# Designing a minibinder for multiprotein-bridging factor 1

The target is multiprotein-bridging factor 1, possibly just one domain of it. All structures and binding outcomes here are computed, and none has been measured.

Target sequence: MELEYDPLVCFGRHLAATRRNAGVSQEALAYDSGMSRSYLSEIERGLRNVALRNICVLAETLRVPPSALLEFDRTPSADKARRSPKQRSGARLGDEVATKGGRTGLERGKKGRAG

Starting 94-residue binder: GFSLEELLEVYRRIIEEFRKLPISDLEAIKRIIERVGKEEGLPEEKVRSQVKYHQRGFRYYLRKYGENGREAFEEFVRRMERNAERFAEMLLRQ

Predicted structure:
Amino acid sequence: MELEYDPLVCFGRHLAATRRNAGVSQEALAYDSGMSRSYLSEIERGLRNVALRNICVLAETLRVPPSALLEFDRTPSADKARRSPKQRSGARLGDEVATKGGRTGLERGKKGRAG
Amino acid sequence: GFSLEELLEVYRRIIEEFRKLPISDLEAIKRIIERVGKEEGLPEEKVRSQVKYHQRGFRYYLRKYGENGREAFEEFVRRMERNAERFAEMLLRQ
Repeated sequence: MELEYDPLVCFGRHLAATRRNAGVSQEALAYDSGMSRSYLSEIERGLRNVALRNICVLAETLRVPPSALLEFDRTPSADKARRSPKQRSGARLGDEVATKGGRTGLERGKKGRAG
Repeated sequence: GFSLEELLEVYRRIIEEFRKLPISDLEAIKRIIERVGKEEGLPEEKVRSQVKYHQRGFRYYLRKYGENGREAFEEFVRRMERNAERFAEMLLRQ
């Protein structure tokens, strides 16, 4: 695939802008579309390849034709700058291993016992 | 478990109960969903999940429509009616 832009990022950005222009919060759009908030959040951040059915549901919820959601800006941009392998490493951090795993229990054990 | 048609009927009953109220709050939404869900035999965990999900939805409509809780509730019910099939499909997958 040799697109000069990342369609997932461009779509997600456009969806978020369309939603904001309609005065709709992310949680409200997710609820009204029958989607989890986390799923919609991932779509808007370009982290999820959204299915056509869900594109149509989002469009109907926002009262625009599906084509309007696909008229995103395709200008080459930071997408290319973010293609670097390090891009994934940055994304994996956030609340990653330390918060999610916590398996190592690196906290100062003594406190763990104190409960 | 449940079929899509059975879950659609659960939602139809919930919407019917909501329409009997002139205005509502988060507790009334909880009570109605809990009552209908139990009567229809939904597992407690699914009922609690549905309560939380729809309370969040109503909370956002309350903020969007401001002081007019009646209009917020009417819109909340209209959209639940409009989305009943999608909500039932989501519940079916869980």

The site centres on a target helix bearing E27, Y31 and D32, the following loop at G34 and M35, and nearby V57. The binder meets it with helices 3 and 4. Each variant is made from the running best, initially the starting design, and compared with it.

## The faces of helices 3 and 4

The binder's S49, in helix 3, has no steady contact with the target. Following S49D, how does the binder compare with the running best? It is predicted to bind comparably, so the mutation is set aside. The pose shifts and the binder's R56 gains a salt bridge to the target's E27, but D49 itself stays out of contact.

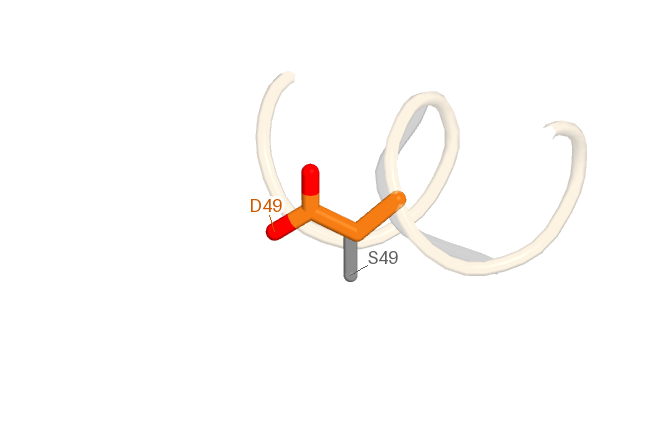
S49D, with no target residue near enough to draw; close-ups show old side chains in gray, new ones in orange and target residues in blue. Throughout, dashed lines are the polar contacts of just the one model drawn; the discussion ignores those that don't recur across predictions.

Y61, in helix 3, packs against the target's Y31 and hydrogen-bonds to its D32. Would ordering Y61D give a better binder? No, a worse one is predicted, and no reliable pose emerges. Aspartate probably fails twice over, removing an aromatic surface and placing negative charge near an acid.

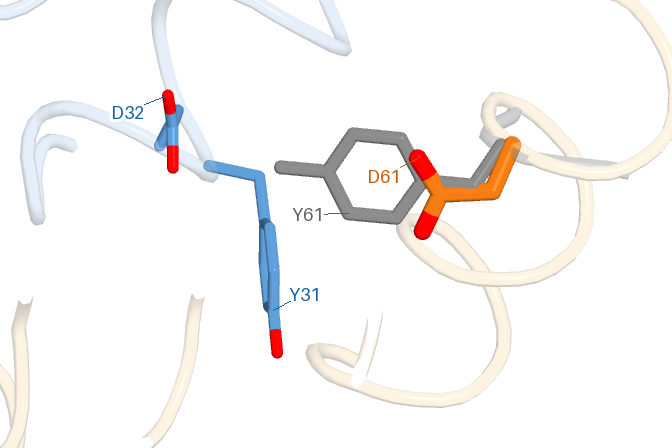
Y61D beside the target's Y31 and D32.

On helix 4, R86 rests against the target's V57. Does R86W make the binder less effective? Yes, the prediction is less effective, with no dependable placement on the target. Although tryptophan is hydrophobic, its rigid rings may fit poorly where a slender, flexible arginine lies.

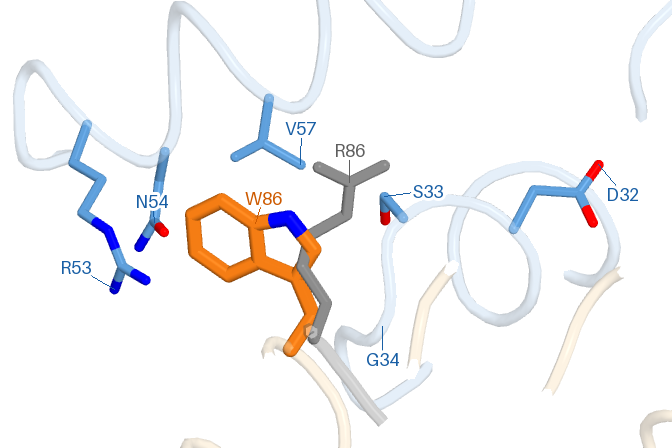
R86W with target residues including G34, N54 and V57.

The binder's R79, also on helix 4, lies against the target's D32 and forms a salt bridge with it. Is R79Y a stronger or weaker binder than the running best? Weaker, in the model, and its pose is uncertain. Tyrosine cannot supply the positive charge that this aspartate seems to favor.

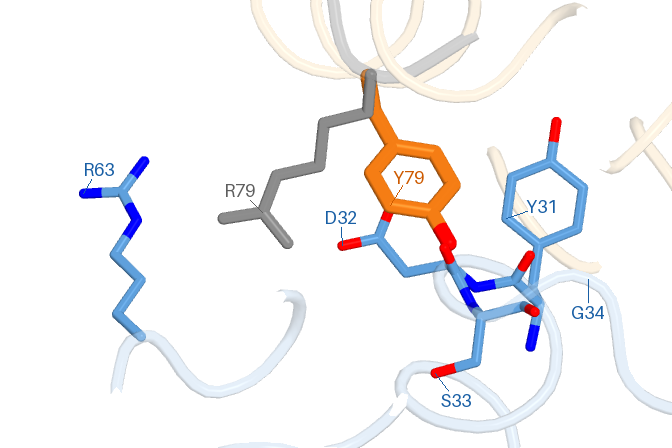
R79Y near the target's Y31, D32 and S33.

## Around the target's E27, Y31 and D32

Y60, in binder helix 3, packs against and hydrogen-bonds to the target's E27. How does binding compare after Y60I? It is predicted to improve, and this variant becomes the running best. In a shifted pose, I60 contacts the target's E27, A28 and Y31. A compact, branched side chain appears to nestle against this helix well enough to outweigh the lost hydrogen bond.

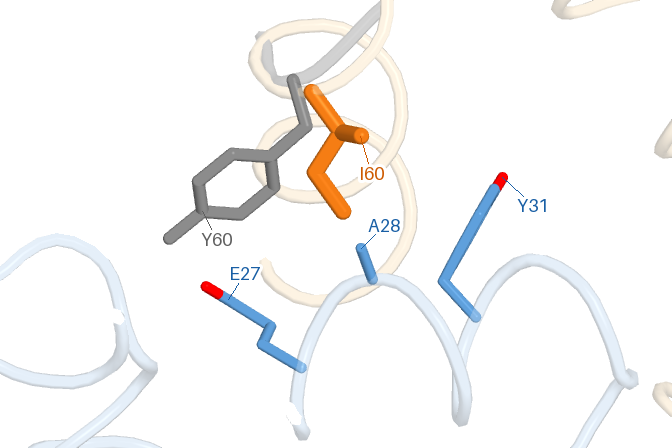
Y60I against the target's E27, A28 and Y31.

The binder's R56 and R63 only graze the target's E27. Its R86 now packs on the target's G34 and V57 and hydrogen-bonds to N54 and the S33 backbone. Would R56K/R63K/R86Y be a better binder to order? No, it is expected to be far worse, and it cannot be placed with confidence. R86 has the most contacts to lose, making it the natural suspect, but the three effects cannot be separated.

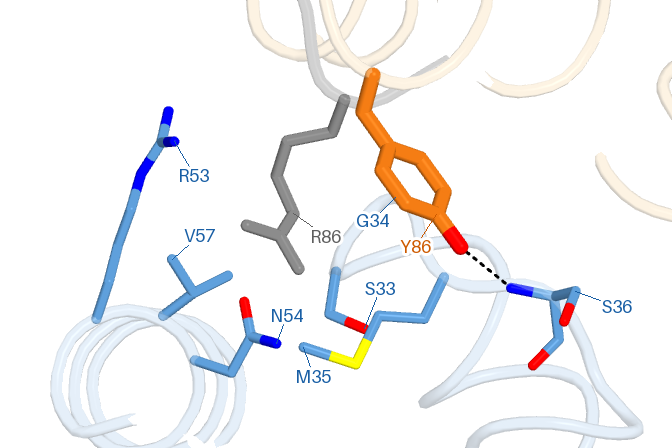
R86Y among target residues including S33, G34, N54 and V57.

Y53, in helix 3, packs on the target's Y31 and hydrogen-bonds to its M35 backbone, while the binder's R48 and R93 have no steady partners. Does R48Q/Y53P/R93Y make the binder less effective? Yes, according to the prediction. The pose moves, P53 only brushes the target's Y31, and I60 loses contact with that ring. Q48 stays unengaged and Y93 scarcely reaches the target. Proline removes the aromatic contact and may distort the helix, though it is not tested alone.

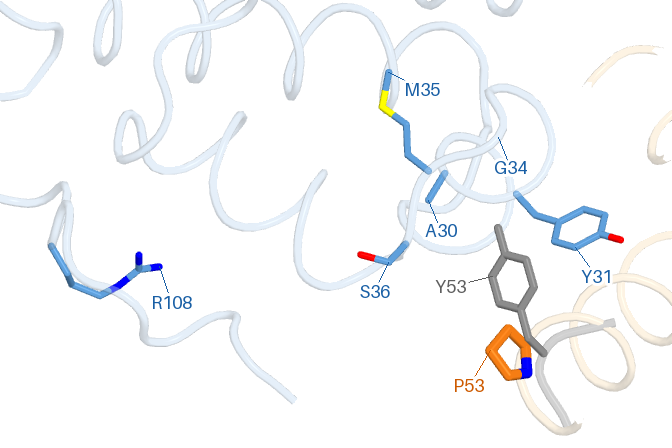
Y53P near the target's Y31, G34 and M35.

K64, in helix 3, makes no lasting target contact. Is K64R stronger or weaker than the running best? Stronger, as computed, and it is carried forward alongside Y60I. The pose adjusts, R64 forms a salt bridge with the target's D32, and the binder's R79 adds a hydrogen bond to the D32 backbone. The charge is unchanged, so arginine's longer reach and forked hydrogen-bonding tip are the likely advantage.

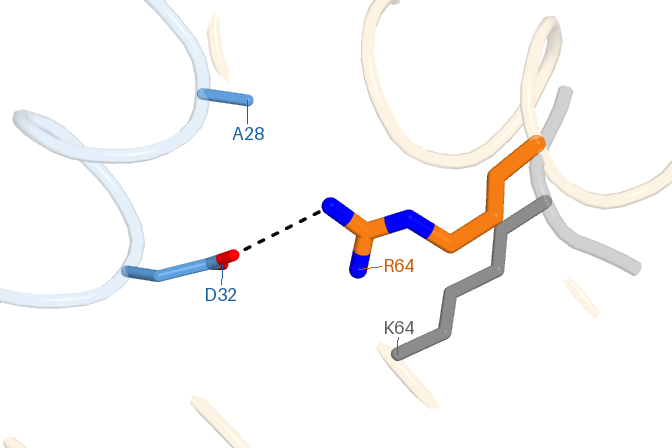
K64R with the target's A28 and D32.

R93, at the end of helix 4, has no stable target contact. Following R93E, how does the binder compare? Its predicted binding is about the same, and the running best stands. E93 also finds no partner, which may be why reversing the charge matters little. Elsewhere, the binder's N83 picks up packing on the target's G34.

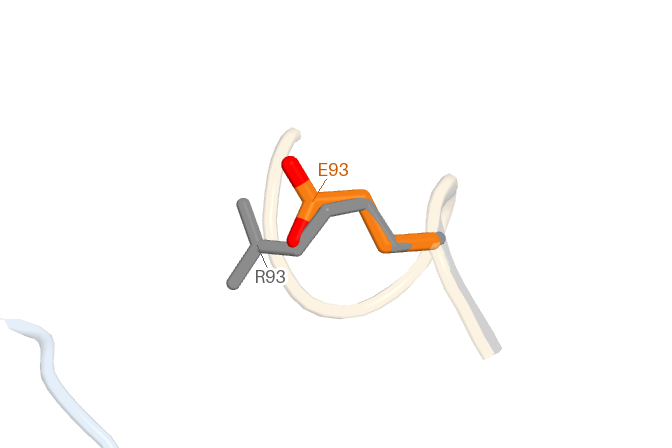
R93E, with no target residue close enough to show.

The binder's R64 pairs with the target's D32, whereas L92 and R93 lack steady contacts. Would ordering R64K/L92A/R93E give a better binder? No, the model expects a worse one. None of the new residues engages the target, and both the salt bridge at 64 and R79's bond to the D32 backbone disappear. This mirrors the K64R result, although L92A could contribute.

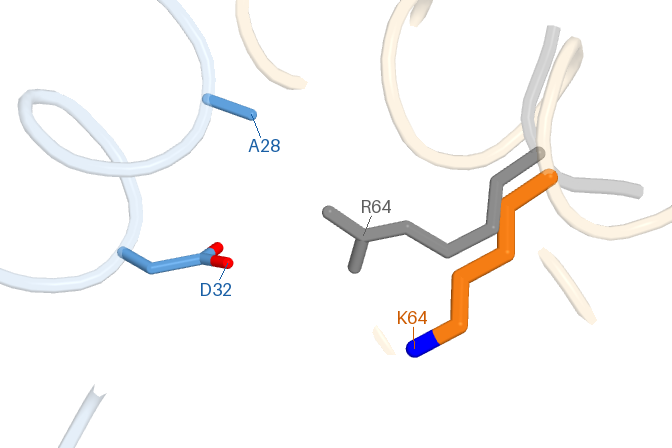
R64K beside the target's A28 and D32.

## Helix 4 and the target's loop

N83, in binder helix 4, hydrogen-bonds to the backbone of the target's D32. Does N83D make the binder less effective? Yes, far less, by prediction. D83 holds no steady contact, and the binder loses Y61's bond to the target's D32 and R82's salt bridge to its E60. New contacts from R56 to the target's E27 and from R79 to its Y31 backbone do not compensate. Asparagine can donate a hydrogen bond to a backbone carbonyl, whereas the similarly sized aspartate cannot and is probably repelled by D32.

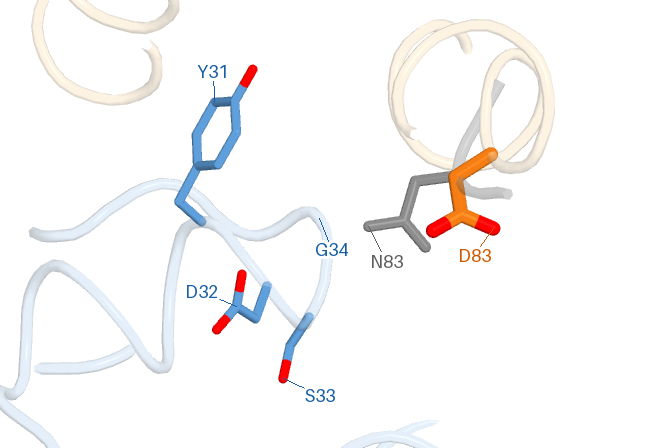
N83D near the target's Y31, D32, S33 and G34.

The binder's Y53 contacts the target's Y31 and M35, R82 pairs with its E60, and R86 engages its S33, N54 and V57. Is Y53E/R82I/R86K stronger or weaker? Weaker, the model suggests. E53 keeps only the Y31 packing, and I82 makes no steady contact. K86 packs on G34 and V57 and still bonds to N54, but not to S33. The binder's R79 also loses its salt bridge to D32, while R56 and N83 gain contacts. The lost polar pairings may explain the decline, but no single mutation can be blamed.

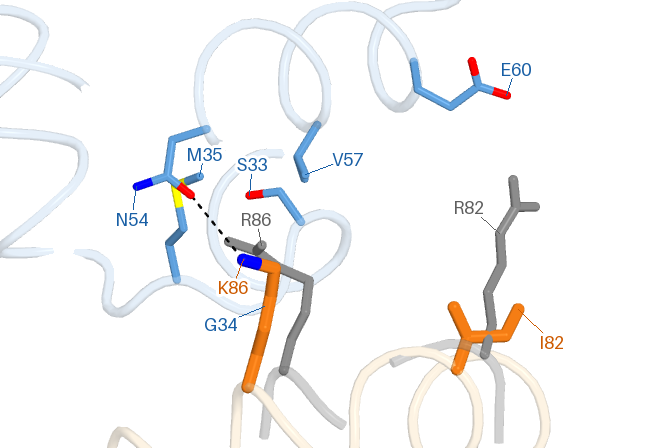
R86K and R82I with target residues including N54, V57 and E60.

The binder's S49 and Q50 in helix 3, and R93 in helix 4, all lack steady target contacts. How does binding compare after S49D/Q50L/R93E? It is predicted to be better, and all three mutations join the running best. None of the new residues engages the target, but the pose shifts so that R79 packs on the target's Y31 and N83 bonds to the Y31 backbone. The effect looks indirect. S49D and R93E each changed little alone, yet Q50L is never isolated, so the credit belongs to the combination.

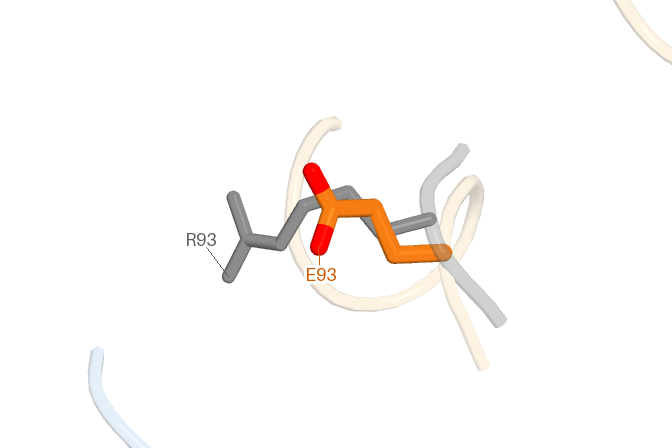
R93E, with no target residue within drawing range.

The binder's R86 still bonds to the target's N54 and S33 backbone and packs on its V57. Would R86T be a better binder to order? No, a far worse one is predicted. In the altered pose, T86 touches only the target's G34, and R79 slips off Y31. Threonine is probably too short to span arginine's partners. Taken with R86W, this suggests a need for both length and flexibility.

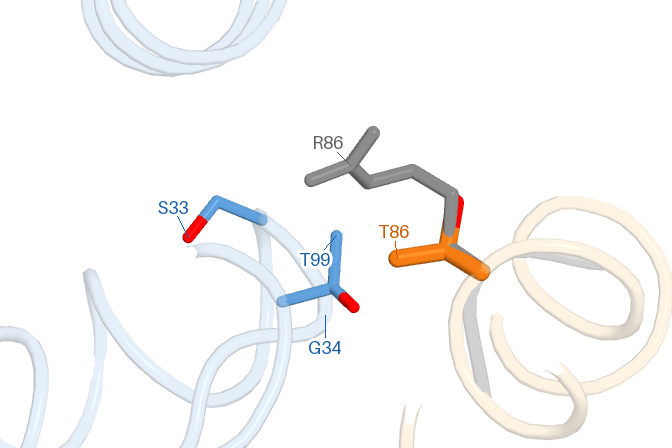
R86T with the target's S33, G34 and T99.

## Both helices along the target's Y31 and D32

The binder's I60 packs on the target's E27, A28 and Y31, R64 pairs with its D32, and F87 on helix 4 covers its Y31 and G34. Does I60L/R64H/F87L make the binder less effective? Yes, far less in the prediction, with no trustworthy pose. The mutations look mild, but together they reshape two contacts with Y31 and put a shorter, mostly neutral side chain near D32. Their individual costs are unknown.

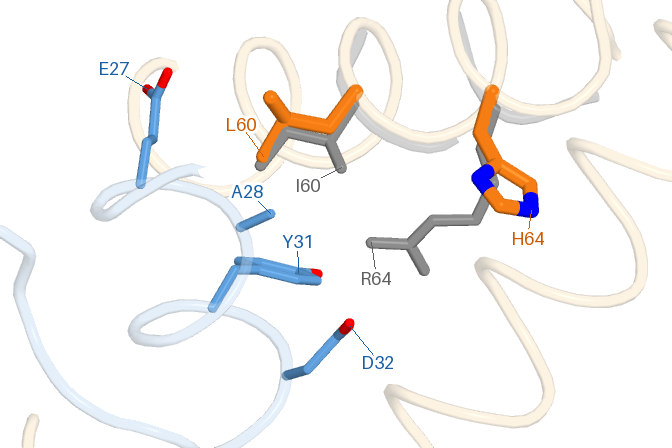
I60L and R64H near the target's E27, A28, Y31 and D32.

The binder's N83 now hydrogen-bonds to the backbone of both Y31 and D32 on the target. Is N83F stronger or weaker than the running best? It is computed to be far weaker. F83 packs on the target's S33, G34 and V57, but the pose shifts, taking I60 and R79 off Y31 and R86 off V57. The ring cannot replace the hydrogen bonds and seems to pry its neighbors away.

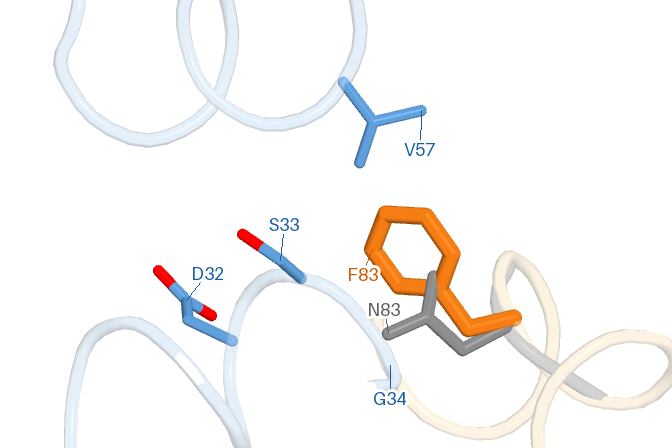
N83F beside the target's D32, S33, G34 and V57.

H54, in helix 3, packs against and hydrogen-bonds to the target's Y31, while R64 pairs with its D32 and N83 holds the backbone of both. Following H54V/R64H/N83Y, how does the binder compare? Predicted binding is far worse, and no convincing pose is found. Three polar anchors change at once, so none can be singled out, though a ring at 83 also fared badly in N83F.

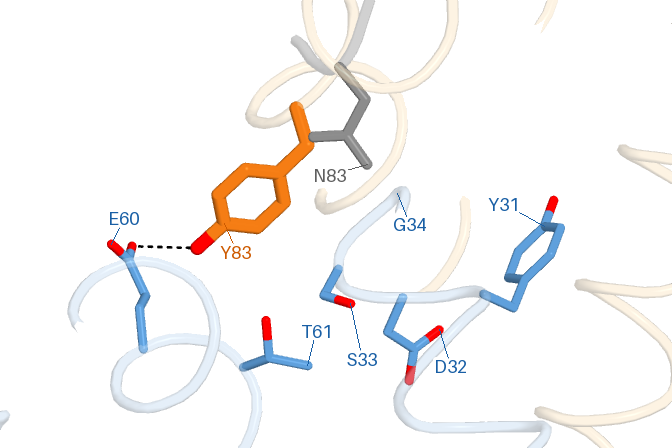
N83Y with target residues including Y31, D32, S33 and G34.

## What the target wants

The best design carries S49D/Q50L/Y60I/K64R/R93E. It is predicted to bind far better than the starting design, with a confidently modelled interface.

Final sequence: GFSLEELLEVYRRIIEEFRKLPISDLEAIKRIIERVGKEEGLPEEKVRDLVKYHQRGFRIYLRRYGENGREAFEEFVRRMERNAERFAEMLLEQ

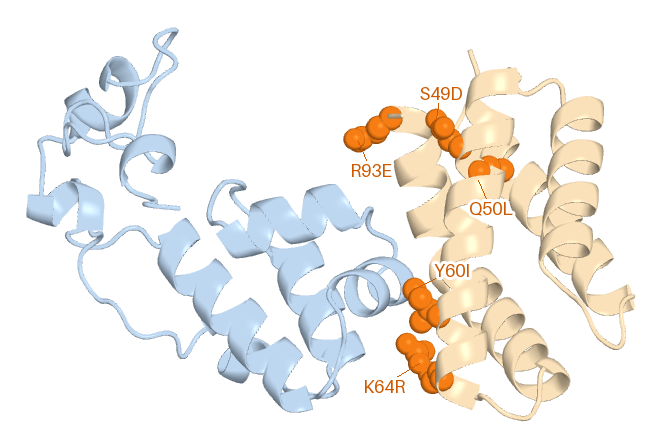
The final complex, with the target in pale blue, the binder in pale orange and side chains that differ from the start as orange spheres.

The predictions favor surrounding the target's Y31 with aromatic and hydrophobic side chains, here the binder's Y53, H54, I60, Y61, F76 and F87. At binder position 60, isoleucine does better than tyrosine. The target's D32 is best met by arginines at 64 and 79 and a hydrogen bond from Y61.

On helix 4, the models favor a small, neutral hydrogen-bond donor at 83, namely asparagine, and a long, flexible arginine at 86 to reach the target's S33, N54 and V57. The binder's R82 pairs with the target's E60 and M90 packs on its M35 and S36, though neither is tested alone.

The predictions argue against acids at binder positions 61 and 83, aromatic rings at 79, 83 and 86, and a short side chain at 86. Positions without target contacts, such as 49 and 93, tolerate acids, and combined changes there and at 50 may help by resettling the pose.